The starting design was a helical minibinder of 88 residues, modelled against TsaE, a tRNA threonylcarbamoyladenosine biosynthesis protein from Alphaproteobacteria. Nothing here was measured: every structure and every effect came from structure prediction.

Target sequence: METWGASELAGEAETAAAARRLAPLLRPGDCLLLSGEIGAGKSTFARALIRAALGDEEAEVPSPTFTLVQPYAAPVAEIWHADLYRLGDPGEVAELGLWEALEDGAICLIEWPERLEGSTPVGALHLHLQAGEHAHRLALSGPQAWRDRLEAAFDPV

Starting binder sequence: SVEELRRQLAQFSDEQVLAIFKAQMEMFLFSGGPAIRKLRAHVEALIQLKSAEEILRRVEQYPDEEDRAFFLRQLRRVVRRLRRRRAQ

Backbone model:
Amino acid sequence: METWGASELAGEAETAAAARRLAPLLRPGDCLLLSGEIGAGKSTFARALIRAALGDEEAEVPSPTFTLVQPYAAPVAEIWHADLYRLGDPGEVAELGLWEALEDGAICLIEWPERLEGSTPVGALHLHLQAGEHAHRLALSGPQAWRDRLEAAFDPV
Amino acid sequence: SVEELRRQLAQFSDEQVLAIFKAQMEMFLFSGGPAIRKLRAHVEALIQLKSAEEILRRVEQYPDEEDRAFFLRQLRRVVRRLRRRRAQ
């Protein structure tokens, strides 16, 4: 899968701003796969995205380290935030209600999607955050429909 | 339809349905977003009921269509989760 979008993110504020630009473009049934190393800005991105979608900049958005999932009721749809770092094997996702929520039109935002070992929803947007010395990099990949939707929000420089 | 959902819920014990429904509602209450703050009183009342049928009847009586749709979606999700467990 080829990267078709990239952005340089100078700091935490820029990571949050990128998430806020994406939030109004979300639609029911979207799945976003958020990868990157610890410290690459995944939680900052997820928190900003969820707060923007909720319309509540004071919302608590902790990573769901033990429950693995945390749903939110946003105007556009439910948003299910998943952090799969502690997932034992991909089959365990069935007990979380995540796929049932997606089937109902929830938006799923999944950190550590590699723990699914390739069992990811068809049509997902892939977002990869990479830490650098002076800036973080956000790389985007996914089907053409996502590229078309995001063209105005994430210019490839 | 609501009638199809009623039939589907009847395939499971109230204990099974209530356990999953209550857990789902409590997860949403934890999030605290604006929509769930509006629904808090409804959530708190529904999780005290003792049967799936009573929950469904109460949900049908709510005047706001968005509120009804939210709770019906939750009940449909409960059915799907229980069916998946039964198939395993």

The binder lay across two neighbouring patches. M27, F28 and F30 of its second helix, S31 in the following loop and A35 of its third helix covered the target strand from V69 to A73, while binder R37 formed a salt bridge with target D56. The fifth helix presented R73, Q74, R77, R80, R81 and R84 to an acidic surface formed by target E78, E95, E100, E103 and D104.

Each step mutated the parent, meaning the best design up to that point, and was compared with it. Below, residues belong to the binder unless marked as the target's.

## Step 1: A35→F

A35, in the third helix, rested against target A73. With A35→F the modelled interface improved, and the variant became the parent. Phenylalanine kept the same partner, probably burying more nonpolar surface than a methyl group could. Elsewhere, S31 gained a hydrogen bond to the backbone of target P71, and R81 lost contact with target G97.

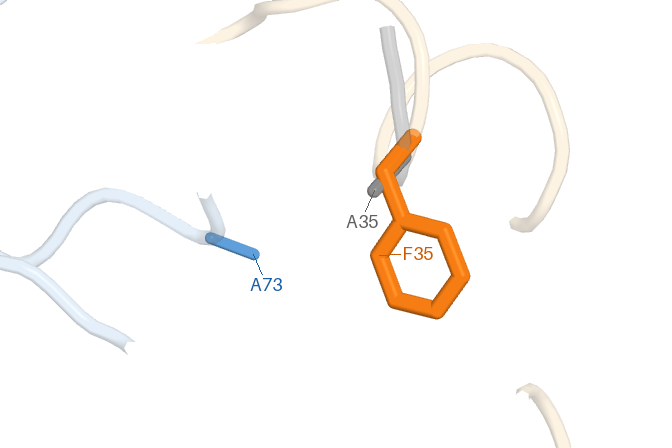
A35→F beside target A73, with the old side chain in gray, the new one in orange and the target in blue. Only one of the repeated predictions is pictured each time, with dashes for its possible hydrogen bonds; the text follows the consensus of the predictions, so the two can differ.

## Step 2: Q74→K

Q74, in the fifth helix, was hydrogen-bonded to target E78. Q74→K was predicted to weaken binding greatly and was dropped. The model could no longer place the binder with confidence, so there were no contacts to interpret. Lysine looks a natural partner for glutamate, but R73 and R77 already paired with that carboxylate, and more positive charge may have been unwelcome.

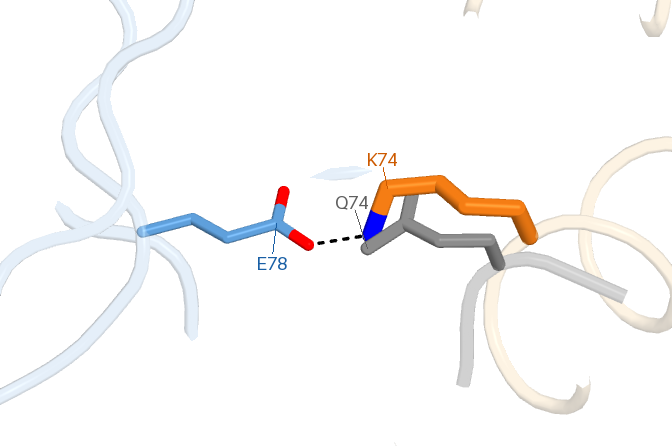
Q74→K with target E78.

## Step 3: R73→M

R73 formed a salt bridge with target E78 and lay against target D104. After R73→M the score was essentially unchanged, and the parent was retained. Methionine preserved the contact with target D104 without the salt bridge, while R81 regained target G97. This particular charge seemed dispensable, perhaps because Q74 and R77 still engaged the glutamate.

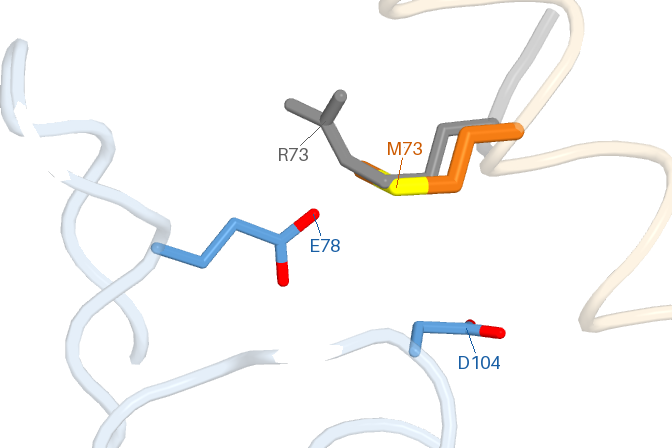
R73→M with target E78 and D104.

## Step 4: R80→M

The same substitution was made further along the helix, where R80 paired with target D104. R80→M gave a poorer predicted binder, so arginine stayed. Methionine lay against target E100 instead, and this uncharged contact apparently could not replace a salt bridge on so acidic a surface.

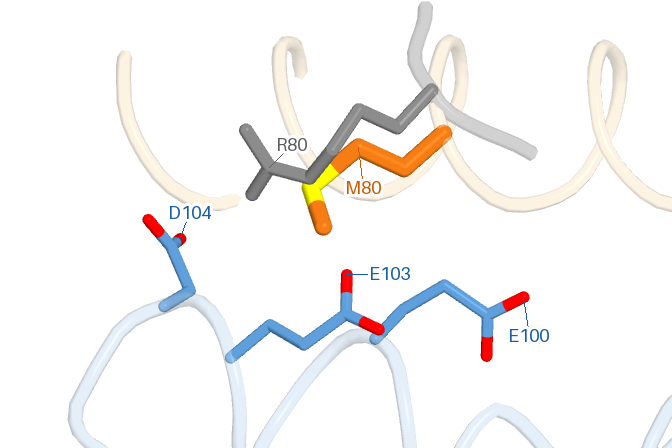
R80→M among target E100, E103 and D104.

## Step 5: D67→G

D67, early in the fifth helix, had no lasting contact with the target. The D67→G variant was superior by the score and was carried forward. Glycine made no steady contact either, and M27 lost touch with target V69, so the contacts did not explain the gain. Removing a negative charge may have suited the acidic target.

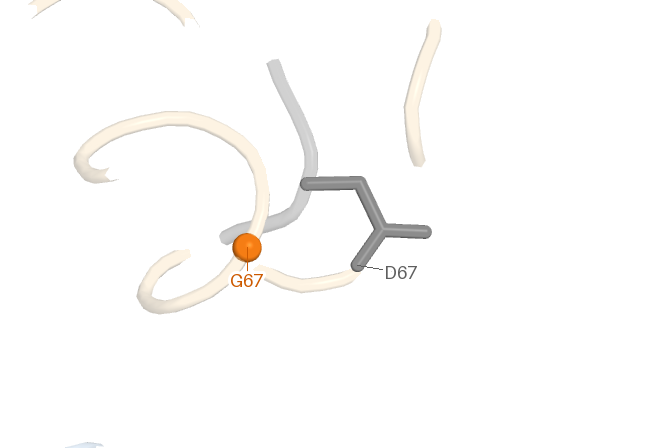
D67→G, with no target residue near enough to draw.

## Step 6: M27→L and F35→I

In this parent, M27 touched target P71, and F35 covered target A73, A74 and P75. Together, M27→L and F35→I were predicted to strengthen binding, and both were kept.

L27 contacted target T67 and P71 and made a backbone hydrogen bond to target Q70. I35 held the same partners as phenylalanine, suggesting that this site called for nonpolar bulk and did not need a ring. R81 also engaged target G97 and the backbone of target E95, and R84 settled against target E100, while E66 left target P75. Branched side chains may have fitted the strand more snugly, though neither mutation could be credited alone.

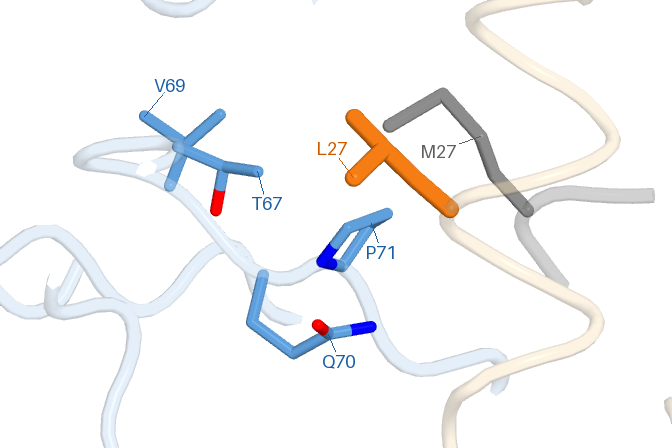
M27→L against target T67, V69, Q70 and P71.

## Step 7: F30→A, S31→G and Q74→N

Three side chains were shortened by F30→A, S31→G and Q74→N. F30 had only grazed target P62 and Q70, S31 had rested on target Y72, and Q74 had hydrogen-bonded to target E78. The modelled interface improved, making this the new parent.

A30 and G31 merely brushed the target strand, and I36 lost contact with target A73, but N74 preserved the hydrogen bond. A neutral amide thus seemed to suit position 74 at either length. Trimming the other two residues may have eased the loop's fit, although the contacts offered no clear explanation.

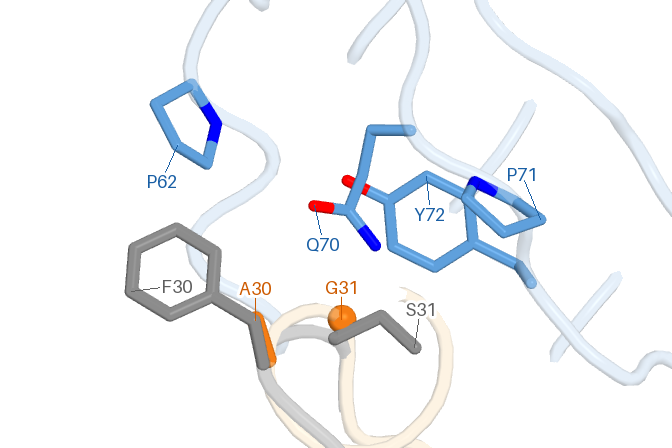
F30→A and S31→G near target P62, Q70, P71 and Y72.

## Step 8: G33→D

G33, in the loop between the second and third helices, lightly touched target L54 and D56. With G33→D the design was predicted to bind much worse, and glycine was retained. The aspartate pressed against target L54 and Y72, while I35 lost target A74 and P75 and R73 lost target D104. A carboxylate beside a leucine, with target D56 nearby, was probably a poor match and may have shifted the binder.

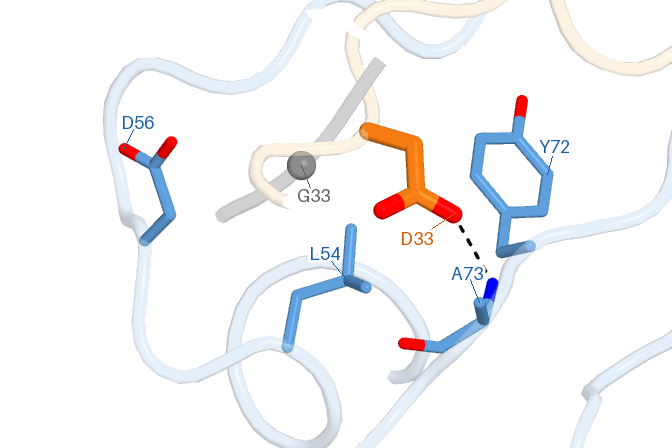
G33→D among target L54, D56, Y72 and A73.

## Step 9: N74→F and R84→Y

N74→F and R84→Y put aromatic rings on the fifth helix, where N74 had hydrogen-bonded to target E78 and R84 had formed salt bridges with target E100 and E103. The result was far inferior by the score and was discarded.

F74 touched target E78 without a hydrogen bond, and Y84 lay on target A94. R81 gained a salt bridge with target E100 but left target G97, and R77 left target W80. Depriving the carboxylates of polar partners was the likely cost, though each mutation's share was unknown.

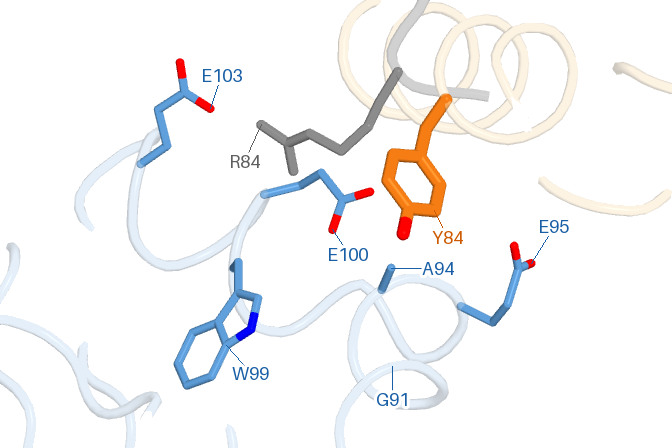
R84→Y near target A94, E95, E100 and E103.

## Step 10: F28→Y and A30→G

F28 sat against target P71, Y72, A73 and E78, whereas A30 just skimmed target Q70. Under F28→Y and A30→G the modelled interface deteriorated, and neither was kept.

Y28 retained the strand contacts and hydrogen-bonded to target E78, G30 brushed target P62 and Q70, and G32 gained a backbone hydrogen bond with target E60. The added bonds therefore did not account for the outcome. Burying a hydroxyl may have been costly, or glycine may have loosened the helix.

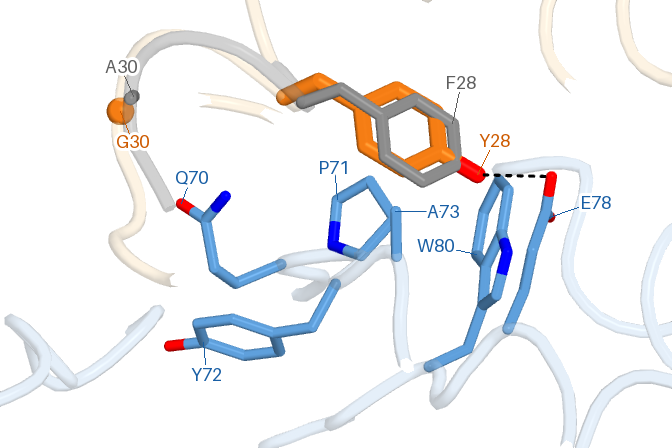
F28→Y and A30→G beside target Q70, P71, Y72, A73 and E78.

## Step 11: F28→Y and G31→S

F28→Y was next paired with G31→S. F28 had the same partners as before, and G31 lightly touched target Q70, P71 and Y72. This variant was a poorer predicted binder, leaving the parent in place.

S31 rested on target Y72, and the hydrogen bonds from Y28 to target E78 and from G32 to target E60 reappeared. As the mutation shared by both steps, tyrosine was the natural suspect, but it was never tested alone.

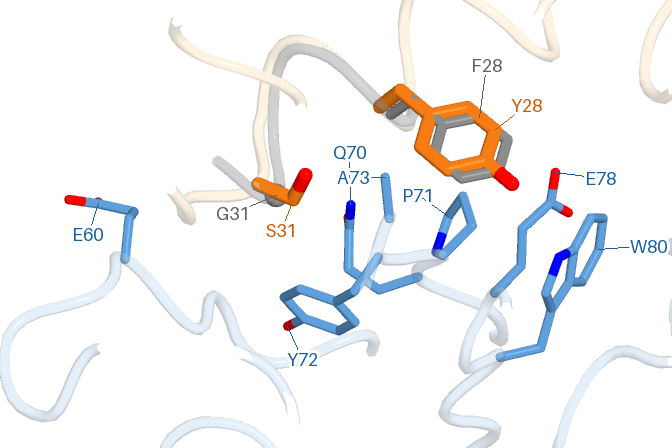
F28→Y and G31→S with target E60, P71, Y72, A73 and E78.

## Step 12: I36→M and V59→A

Neither I36 in the third helix nor V59 in the fourth had a steady target contact. The combination of I36→M and V59→A was predicted to bind better and became the parent.

M36 reached target A73, and the backbones of G32 and target E60 formed a hydrogen bond. A59 still had no lasting target contact. Methionine's longer reach plausibly extended the nonpolar patch, but an indirect effect of A59 on the binder's own packing could not be excluded.

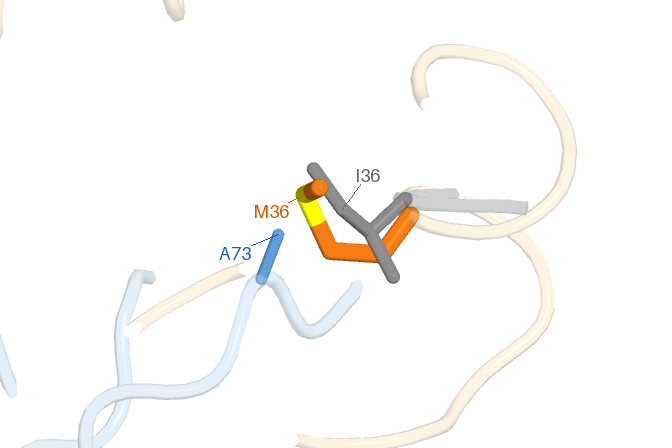
I36→M beside target A73.

## Step 13: G32→H

G32 held the loop to target E60 through its backbone. G32→H was predicted to weaken binding and was set aside. Histidine made only glancing contacts with target L54, E60 and Y72, and the hydrogen bond disappeared. The close approach of the backbones probably depended on glycine's small size or flexibility.

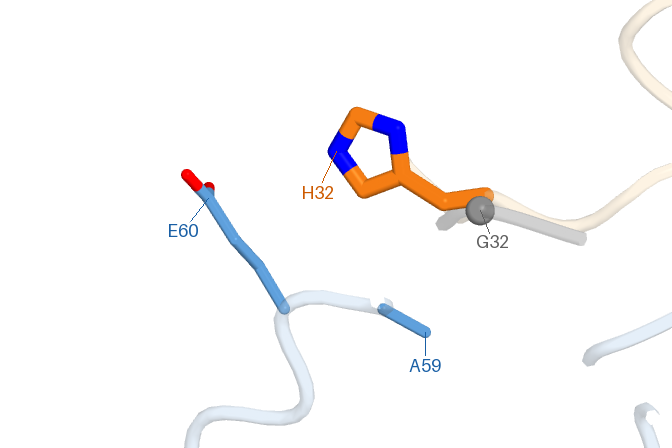
G32→H near target A59 and E60.

## Step 14: R37→N

R37, in the third helix, formed a salt bridge with target D56. The R37→N variant was inferior by the score, so arginine remained. The short, neutral asparagine found no steady partner. G32 also lost its bond to target E60, and M36 left target A73, suggesting that the salt bridge had steadied this whole edge of the interface.

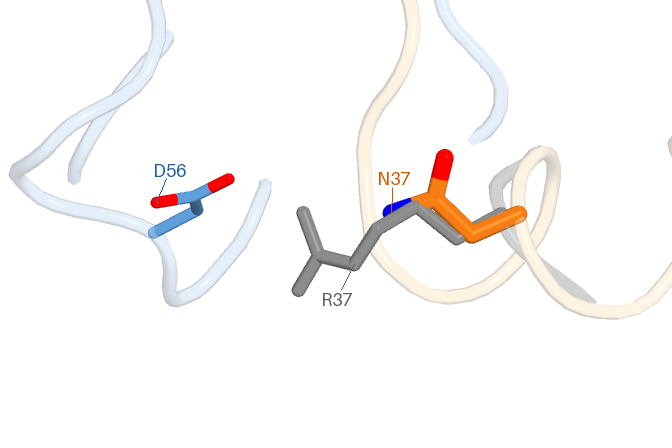
R37→N with target D56.

## Step 15: R73→S, R81→S and R84→K

R73→S, R81→S and R84→K changed the fifth helix together. R73 had paired with target E78 and touched target D104. R81 had bonded to the backbone of target E95 and lain against target G97 and E100, while R84 had paired with target E100 and E103.

The modelled interface deteriorated sharply, and the variant was rejected. No reliable binding position emerged. Step 3 had tolerated losing the charge at position 73, so suspicion fell on the other two sites or on the combined loss of long side chains.

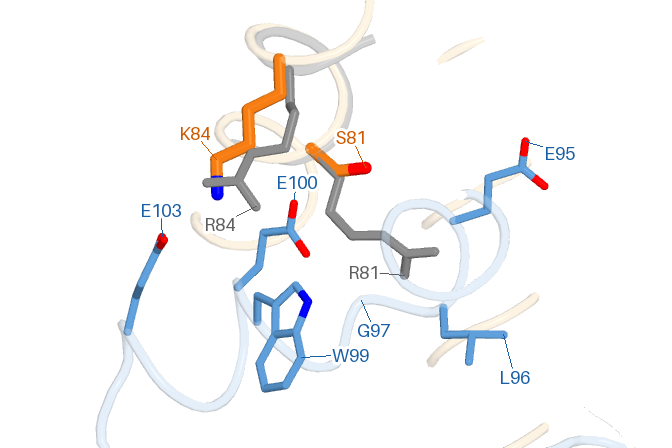
R81→S and R84→K laid onto the parent's pose, near target E95, G97, E100 and E103.

## Step 16: L27→R and F28→M

L27 touched target T67 and P71 and made a backbone hydrogen bond to target Q70, while F28 contacted target P71, Y72, A73 and E78. L27→R with F28→M produced a much poorer predicted binder, which was not kept. The model found no convincing placement for it. Adding a charge while removing the ring probably disrupted this largely nonpolar patch, but the two effects could not be separated.

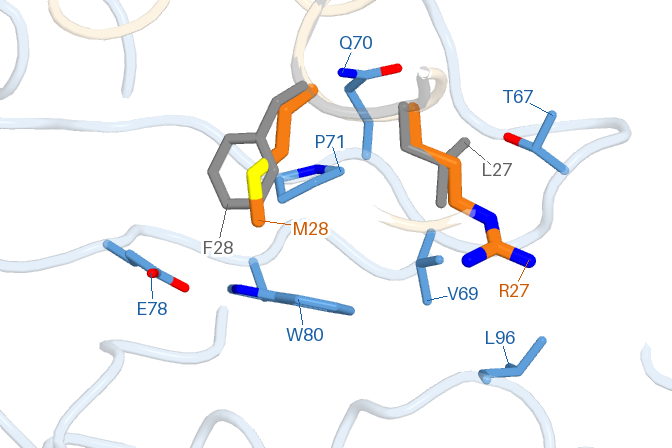
L27→R and F28→M laid onto the parent's pose, near target T67, V69, Q70, P71 and E78.

## Step 17: F28→W, R37→K and A59→V

This step combined F28→W, R37→K and A59→V. In the parent, F28 lay on the target strand and target E78, R37 paired with target D56, and A59 had no steady target contact. The variant was predicted to bind far worse and was dropped.

W28 kept phenylalanine's partners, but K37 lost the salt bridge despite its charge, and V59 made no lasting contact. G32 lost its bond to target E60, and I35 left target A74 and P75, although L27 gained target V69 and R81 paired with target E100. The larger ring may have displaced the binder, or lysine may have lacked arginine's reach; no single cause was isolated.

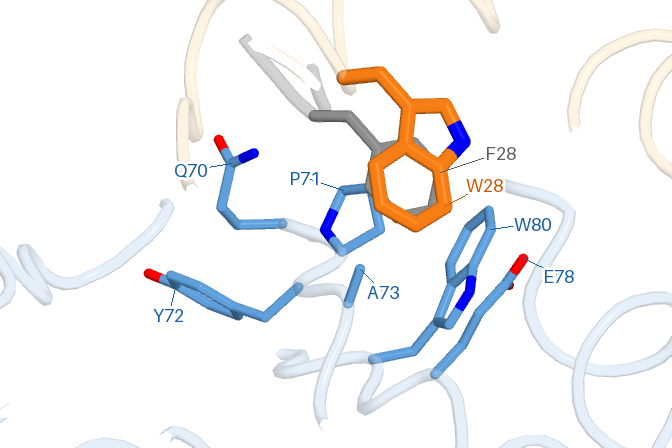
F28→W against target P71, Y72, A73 and E78.

## The resulting design

The best design was the one from step 12. Relative to the start, it carried M27→L, F30→A, S31→G, A35→I, I36→M, V59→A, D67→G and Q74→N. It was a far better predicted binder, with a confidently modelled interface.

Final binder sequence: SVEELRRQLAQFSDEQVLAIFKAQMELFLAGGGPIMRKLRAHVEALIQLKSAEEILRRAEQYPDEEGRAFFLRNLRRVVRRLRRRRAQ

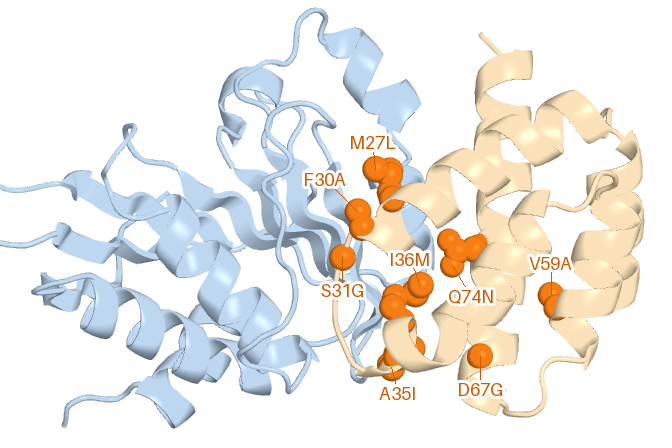
The final complex, with the target in pale blue, the binder in pale orange and the side chains that differ from the start as orange spheres.

## What the predictions favored

Along the target stretch from T67 to P75, the predictions favored nonpolar side chains: L27, F28, I35 and M36, with F70 also touching target A73. Every variant that replaced F28 was inferior by the score, though each carried other mutations. Small residues suited positions 30 to 33, especially glycine at 32 and 33, and arginine suited position 37 opposite target D56.

On the acidic patch, the predictions favored a neutral amide at 74 for target E78, and arginines at 80, 81 and 84 facing target E95, E100, E103 and D104. The evidence for 81 and 84 came from combined mutations. R77 contacted this patch throughout the parents but was never varied, while position 73 tolerated methionine.

The changes to avoid, by these predictions, were bulk or negative charge at the loop glycines 32 and 33, lysine at 74 and loss of the salt bridges at 37 and 80. Less certainly, they included a charge at 27 and aromatic rings in place of the fifth helix's polar contacts.